# Tuning a nanobody against a phosphate-binding protein

The target is a phosphate ABC transporter substrate-binding protein from Undibacterium: MATIKTSYAVLLLVLSLSSNVCAYGQSSIAVVVNEKSEITSLSREELAAVYLGNLSSKVGTRELKPVDMEESETRDKFYQNLLGRSRNQMHAYWSRLVFTNRARPPKEYREEIIVDTLLANTSAIAYLPQSQVKPGMRVLLVIN

The starting binder is a 112-residue nanobody: EVQLVESGGGLVQAGGSLRLSCVASGILLSNLFLAWYRQPPGNERDWVATIITEIRLYADSVKGRFTVSRDNAKNTLYLQMNSLEPEDTATYYCWDEDNDIWGQGTLVTVSS

Here is the predicted structure of the unmutated complex.
């Protein structure tokens, strides 16, 4: 009787712990500039305008250079959470703008070199997992 | 057939207000990338405003005067235009970027 009661208590404890752990799996995306950048704040609307090809002209008075990742889960989350747009929707958007010669998409880099690219360029703005933020960066926004 | 139909244009005095509507049929406007453009007489089509999710973007020339909104129940995109200036005279078009569909346009004339 005591052994059976102990077994049920252990099972219930394990189930309780499993339920609580699931909430920690979400990652946040930090939007960053070089710490020497003249940009110290950016609204969500301004960020969207930059990544849509400087749709609103005044955000880029210092000519922010948006950096994109090559196709990745982090890139997909960034565009989905900021703009509600899928990979295919962003591709279609840029195909239309490039065809009309009105804007160029952000330059793409492999995920492993984003940090070095940002740190080397005071005009760059990038996004990356919040856990990958390094000294020398300023976080402007967090995209959930 | 998918259609966007603008309305609400007309002649208005400088300083006045006007609300444009863009009614959609054949698609739901919810969750779409939608925009207003305008074409002044003898000029190219210029971007005016965009609505994506909860993000609203405006050209610098209209910030603080124009408001873009969407009513999902009426399947309608709106442009509220306040403090109108003669330079706002143009044919206004709505655009569904996701499907690459334009409306036929509605003329706004602002007199001094």
């Amino acid at each position: 009787m005591a052994t059976i009661k102990t077994s049920y208590a252990v099972l219930l404890l394990v189930l309780s712990l499993s339920s609580n752990v699931c909430a920690y799996g979400q990652s946040s995306i930090a939007v960053v500039v070089n710490e020497k950048s003249e940009i110290t704040s950016l609204s969500r609307e301004e960020l969207a305008a930059v990544y849509l090809g400087n749709l609103s002209s005044k955000v880029g008075t210092r000519e922010l250079k948006p950096v994109d990742m090559e196709e990745s889960e982090t890139r997909d989350k960034f565009y989905q959470n900021l703009l509600g747009r899928s990979r295919n929707q962003m591709h279609a958007y840029w195909s239309r703008l490039v065809f009309t010669n009105r804007a160029r998409p952000p330059k793409e880099y492999r995920e492993e070199i984003i940090v070095d690219t940002l740190l080397a360029n005071t005009s760059a703005i990038a996004y990356l997992p919040q856990s990958q933020v390094k000294p020398g960066m300023r976080v402007l926004l967090v995209i959930n | 057939e998918v259609q966007l139909v603008e309305s609400g244009g007309g002649l208005v005095q400088a300083g006045g207000s006007l609300r444009l509507s863009c009614v959609a049929s054949g698609i739901l406007l919810s969750n779409l990338f939608l925009a207003w453009y305008r074409q002044p007489p003898g000029n190219e089509r210029d971007w005016v405003a965009t609505i994506i999710t909860e993000i609203r973007l405006y050209a610098d020339s209209v910030k603080g005067r124009f408001t873009v909104s969407r009513d999902n129940a009426k399947n309608t995109l709106y442009l509220q235009m306040n403090s109108l200036e003669p330079e706002d005279t143009a044919t206004y078009y709505c655009w569904d970027e996701d499907n690459d569909i334009w409306g036929q346009g509605t003329l706004v004339t602002v007199s001094s």

The site is mostly helical. On one side, the target's Glu45, Ala48 and Ala49 meet the nanobody's CDR2 loop. On the other, the target's Arg85, Gln89, Tyr93 and Arg96 meet CDR1 and CDR3. Residues are numbered sequentially along each chain, without an antibody scheme, and every mutation is in the nanobody.

All the structures and outcomes here are computed predictions, and real binding may differ.

## Trial 1

We begin with Asn31 to Gln in CDR1 and Glu97 to Asp in CDR3. Asn31 makes a backbone hydrogen bond to the target's Arg85. Glu97 rests on the target's Tyr93 and holds Arg96 through a salt bridge and a backbone hydrogen bond.

The pair ranks lower than the start, which remains the current lead. No reliable pose emerges, so contacts cannot explain the drop.

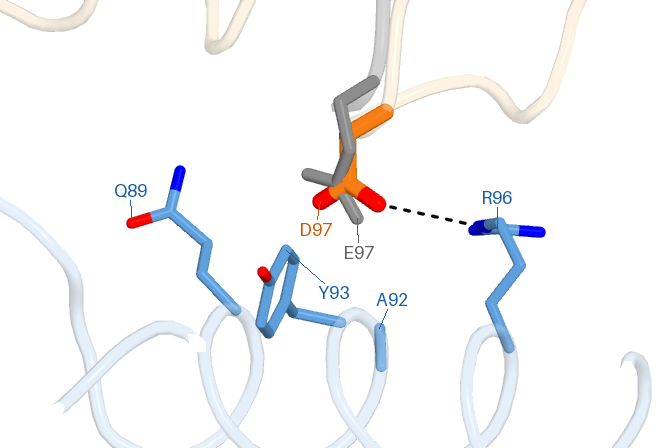
Glu97 to Asp near Tyr93 and Arg96, with the old side chain gray, the new one orange and target residues blue. Dashes in these pictures mark polar contacts in a single prediction; the text goes by what most predictions agree on, which may be fewer bonds.

## Trial 2

Next come Leu32 to Asn and Phe33 to Ile in CDR1, with Leu57 to Phe in CDR2. On the target, Leu32 grazes Arg85, Phe33 lies against Leu52, Arg85 and Tyr93, and Leu57 covers Glu45 and Ala49.

Predicted binding weakens sharply, and the complex cannot be placed with confidence. Reshaping two packing residues at once may spoil the fit.

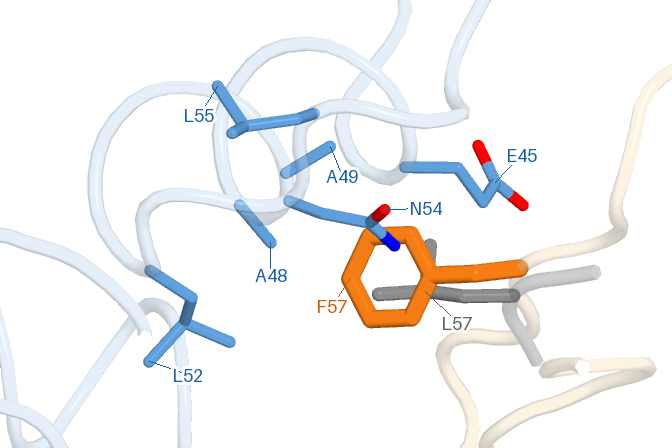
Leu57 to Phe beside the target's Glu45, Ala48 and Ala49.

## Trial 3

Here we have Ile52 to Val in CDR2 and Asn99 to Glu in CDR3. Ile52 leans on the target's Leu83, while Asn99 only brushes the target's Arg96.

This variant ranks far lower and has no dependable pose. Evidently, adding an acid near an arginine does not guarantee a gain.

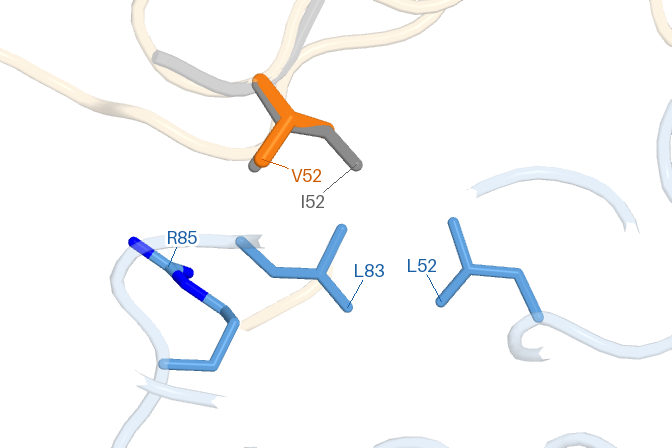
Ile52 to Val, overlaid on the earlier pose, near the target's Leu83 and Arg85.

## Trial 4

Now take Leu29 to Ile in CDR1, Ala59 to Met in CDR2, and Glu97 to Asn. Only Glu97 has steady target contacts, with Tyr93 and Arg96.

The trio ranks higher and becomes the current lead. Asn97 gives up the salt bridge and the Tyr93 packing but keeps the backbone hydrogen bond to Arg96. Ile29 and Met59 still make no lasting contact. Elsewhere, the nanobody's Ile52 and Thr53 gain packing on the target's Arg85 and Leu83, respectively. CDR2 may be settling in better, and the salt bridge seems dispensable.

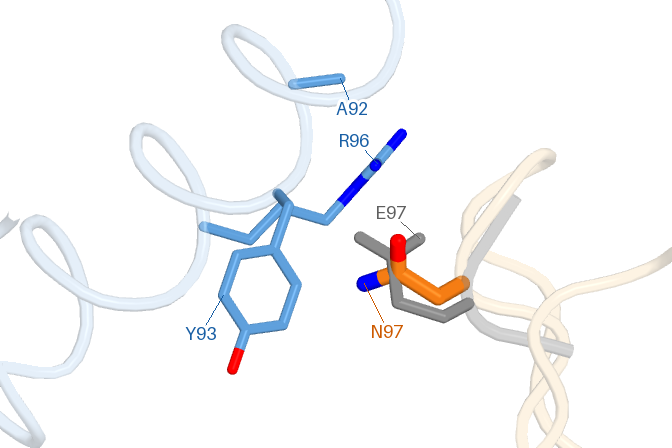
Glu97 to Asn beside the target's Ala92, Tyr93 and Arg96.

## Trial 5

In CDR3 we try Asn97 to Ser and Asp98 to Ser. Asn97 has its backbone bond to the target's Arg96, and Asp98 forms a salt bridge with the target's Arg85.

The ranking falls steeply, and no convincing pose remains. Serine cannot balance arginine's charge, so losing Asp98 is a plausible cause, though both positions change.

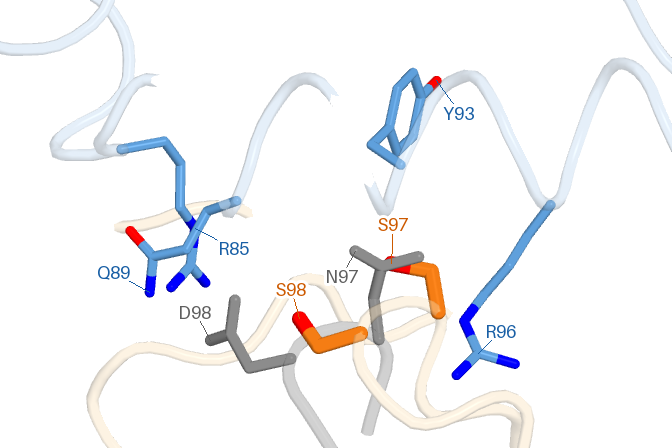
Asn97 to Ser and Asp98 to Ser facing the target's Arg85, Gln89 and Arg96.

## Trial 6

Over in CDR2, the mutations are Leu57 to Gly and Tyr58 to Lys. Leu57 sits on the target's Glu45 and Ala49, and Tyr58 skims the target's Ser56.

Together they are predicted to weaken binding greatly, leaving the pose uncertain. Glycine offers nothing to pack against the helix, and it may also loosen the loop.

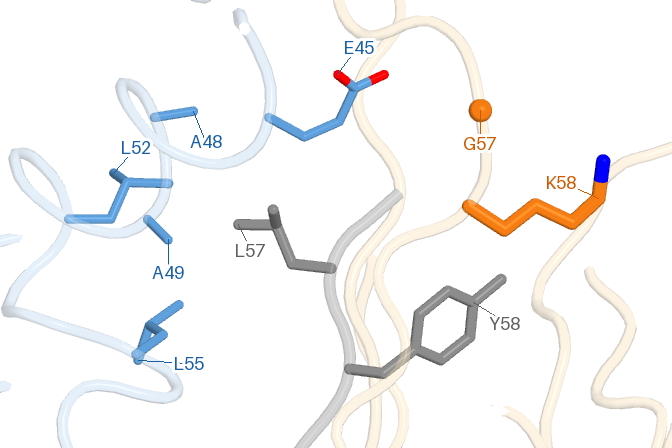
Leu57 to Gly and Tyr58 to Lys, overlaid on the earlier pose, near the target's Glu45 and Ala49.

## Trial 7

This trial combines Leu32 to Phe with Tyr58 to Leu. The old residues make only glancing contact, with the target's Arg85 and Ser56 respectively.

The design ranks much lower, without a trustworthy pose. Such light contacts hardly explain that, so one of these positions may help shape the nanobody's own loops.

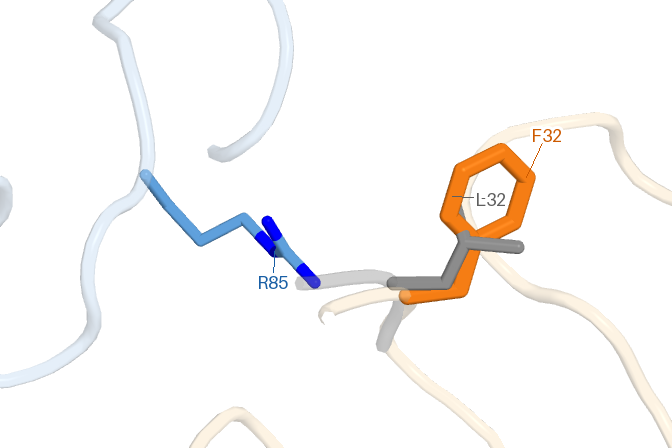
Leu32 to Phe next to the target's Arg85.

## Trial 8

Consider Phe33 to Leu with Leu57 to Ile. Phe33 touches the target's Leu52, Arg85 and Tyr93, and Leu57 touches the target's Glu45 and Ala49.

Binding is predicted to strengthen, and both mutations join the current lead. Leu33 keeps Arg85 and Tyr93 but lets go of Leu52, while Ile57 keeps both partners. The nanobody's Asn31, Thr53 and Asp60 each lose a target contact too, so added contacts do not explain the gain. These aliphatic shapes may simply fit more comfortably.

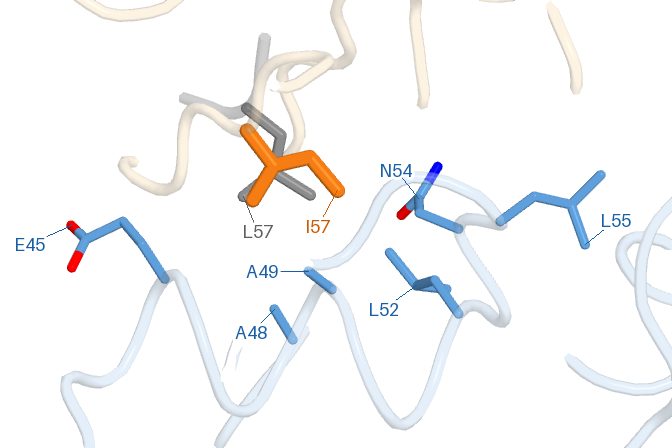
Leu57 to Ile against the target's Glu45, Ala48 and Ala49.

## Trial 9

Three mutations follow: Arg56 to Asp and Ile57 to Ala in CDR2, and Asp100 to Asn in CDR3. On the target, Arg56 just reaches Glu45, Ile57 covers Glu45 and Ala49, and Asp100 lies against Arg96.

The result ranks far lower and yields no credible pose. Each mutation could contribute: Asp56 brings like charges together, Ala57 offers less packing, and Asn100 removes an acid beside an arginine.

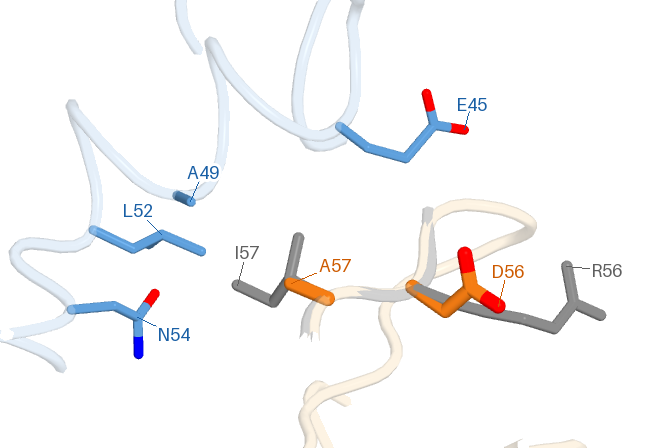
Ile57 to Ala and Arg56 to Asp, overlaid on the earlier pose, near the target's Glu45 and Ala49.

## Trial 10

Within CDR2 we make Ile52 to Val, Arg56 to Lys and Ile57 to Leu. Ile52 contacts the target's Leu83 and Arg85, Arg56 grazes the target's Glu45, and Ile57 rests on Glu45 and Ala49.

The ranking is essentially unchanged, so the current lead stays. Val52 keeps only Leu83, Lys56 still grazes Glu45, and Leu57 adds the target's Ala48. The nanobody's Asn31 and Thr53 regain their contacts, perhaps offsetting the loss. Valine's acceptability here casts suspicion on Glu99 in trial 3, although the background differs.

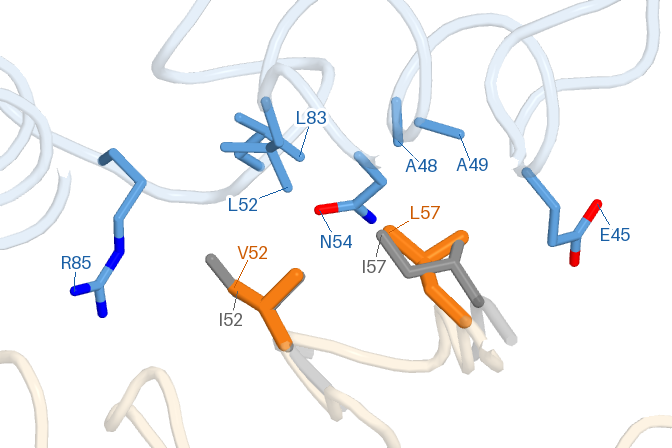
Ile57 to Leu and Ile52 to Val near the target's Glu45, Ala49, Leu83 and Arg85.

## Trial 11

Now we pair Ile57 to Arg with Asn97 to Trp. Ile57 lies on the target's Glu45 and Ala49. In the current lead, Asn97 touches the target's Tyr93 and keeps its backbone bond to Arg96.

A large loss of binding is predicted, with no well-defined pose. Both replacements are bulky, and either could crowd the helix opposite.

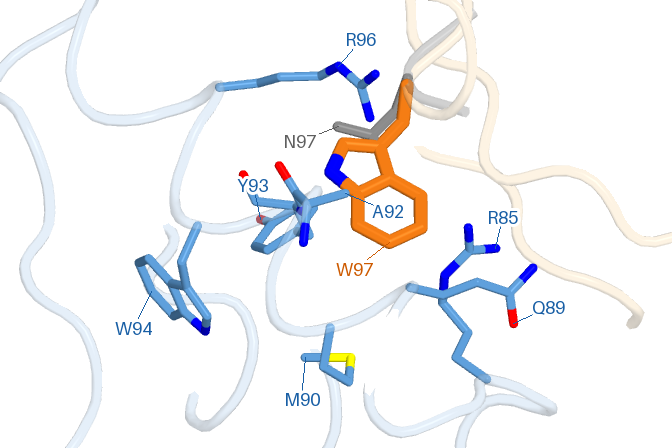
Asn97 to Trp, overlaid on the earlier pose, among the target's Gln89, Tyr93 and Arg96.

## Trial 12

The next pair is Ile57 to Thr and, in CDR3, Trp95 to Tyr. Ile57 covers the target's Glu45 and Ala49, and Trp95 presses against the target's Arg96.

This one ranks lower. Thr57 trades Glu45 for the target's Ala48, keeps Ala49 and hydrogen-bonds to the target's Asn54. Tyr95 scarcely reaches Arg96. Tryptophan's broad ring suits an arginine, and the new hydrogen bond probably cannot make up for reduced packing.

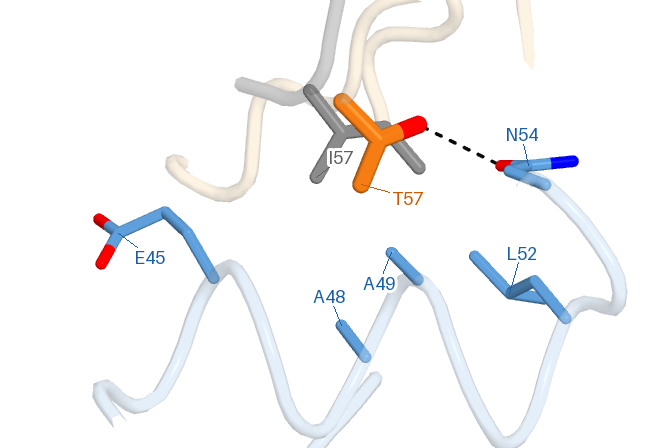
Ile57 to Thr near the target's Ala48, Ala49 and Asn54.

## Trial 13

We turn to Asn31 to Lys and Asp98 to Glu. Both old residues face the target's Arg85, Asn31 touching it lightly and Asp98 forming a salt bridge.

The mutations are predicted to weaken binding. Yet Glu98 retains the bridge and adds a hydrogen bond to the target's Gln89, while Lys31 stays peripheral. The contacts leave this unexplained, though lysine might repel Arg85, or the longer acid might fit less easily.

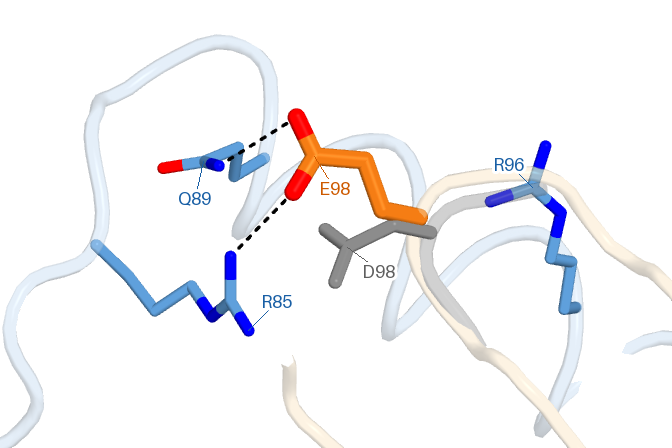
Asp98 to Glu beside the target's Arg85, Gln89 and Arg96.

## Trial 14

In CDR1 we make Leu28 to Thr and Leu32 to Asn. Leu28 has no steady target contact, and Leu32 brushes the target's Arg85.

The variant ranks higher and takes over as the current lead. Thr28 and Asn32 touch the target no more than their predecessors, but the nanobody's Trp95 now also packs against the target's Leu97. The benefit is probably indirect, perhaps through loop shape. Asn32 also appeared in trial 2, which points to the mutations at 33 and 57 for that drop.

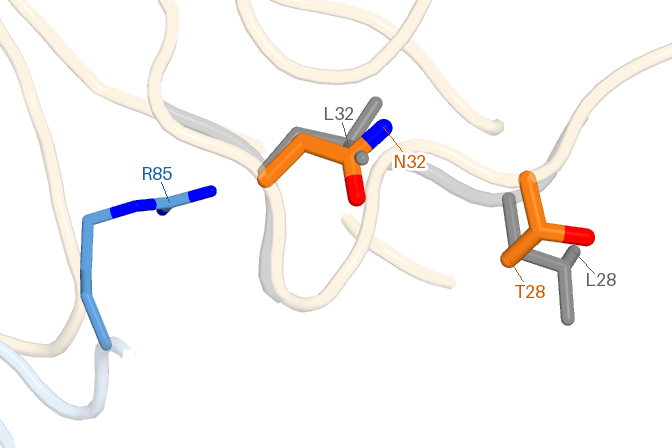
Leu32 to Asn and Leu28 to Thr, shown with the target's Arg85.

## Trial 15

Here the mutations are Arg56 to Lys, Ile57 to Leu and Asn97 to Glu. On the target, Arg56 skims Glu45, Ile57 meets Glu45 and Ala49, and Asn97 touches Tyr93 and makes its backbone bond to Arg96.

The combination ranks lower. Lys56 and Leu57 preserve the old contacts, while Glu97 adds salt bridges to the target's Arg85 and Arg96 and a hydrogen bond to Tyr93's backbone. Since Lys56 and Leu57 were tolerated in trial 10, Glu97 is the likelier cause. Burying its charge may cost more than the bridges repay.

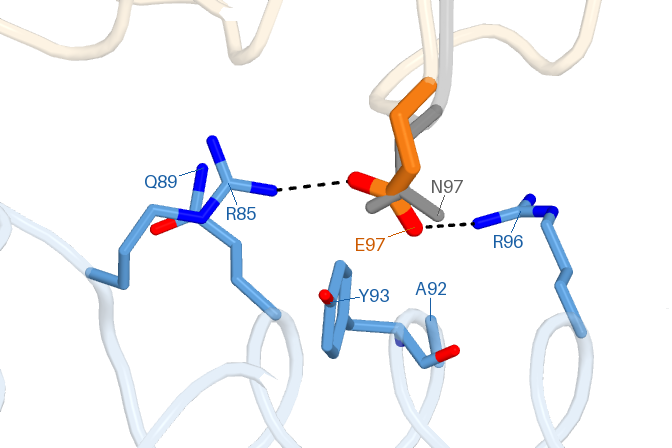
Asn97 to Glu facing the target's Arg85, Tyr93 and Arg96.

## What this target wants

The best design comes from trial 14 and carries the mutations of trials 4, 8 and 14. It ranks far higher than the start, and its predicted interface is moderately confident.

Its sequence is: EVQLVESGGGLVQAGGSLRLSCVASGITISNNLLAWYRQPPGNERDWVATIITEIRIYMDSVKGRFTVSRDNAKNTLYLQMNSLEPEDTATYYCWDNDNDIWGQGTLVTVSS

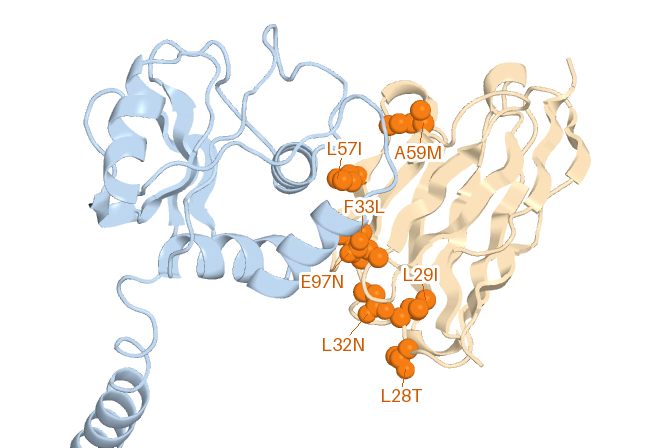
The final complex, with the target pale blue, the nanobody pale orange and side chains that differ from the start as orange spheres.

The predictions favor aliphatic packing in CDR2: isoleucine or leucine at 57 and isoleucine at 55 against the target's Glu45, Ala48 and Ala49, and isoleucine or valine at 52 against Leu83. In CDR1, they favor leucine at 33 against the target's Arg85 and Tyr93, with small polar residues at 28 and 32.

In CDR3, the favored arrangement puts Trp95 and Asp100 against the target's Arg96, neutral Asn97 in a backbone hydrogen bond with it, and Asp98 in a salt bridge with the target's Arg85.

Because mutations always come in groups, these preferences are inferences. The predictions argue against tiny, polar or bulky residues at 57, replacing Tyr58 or Asp98, and adding acids merely to collect salt bridges.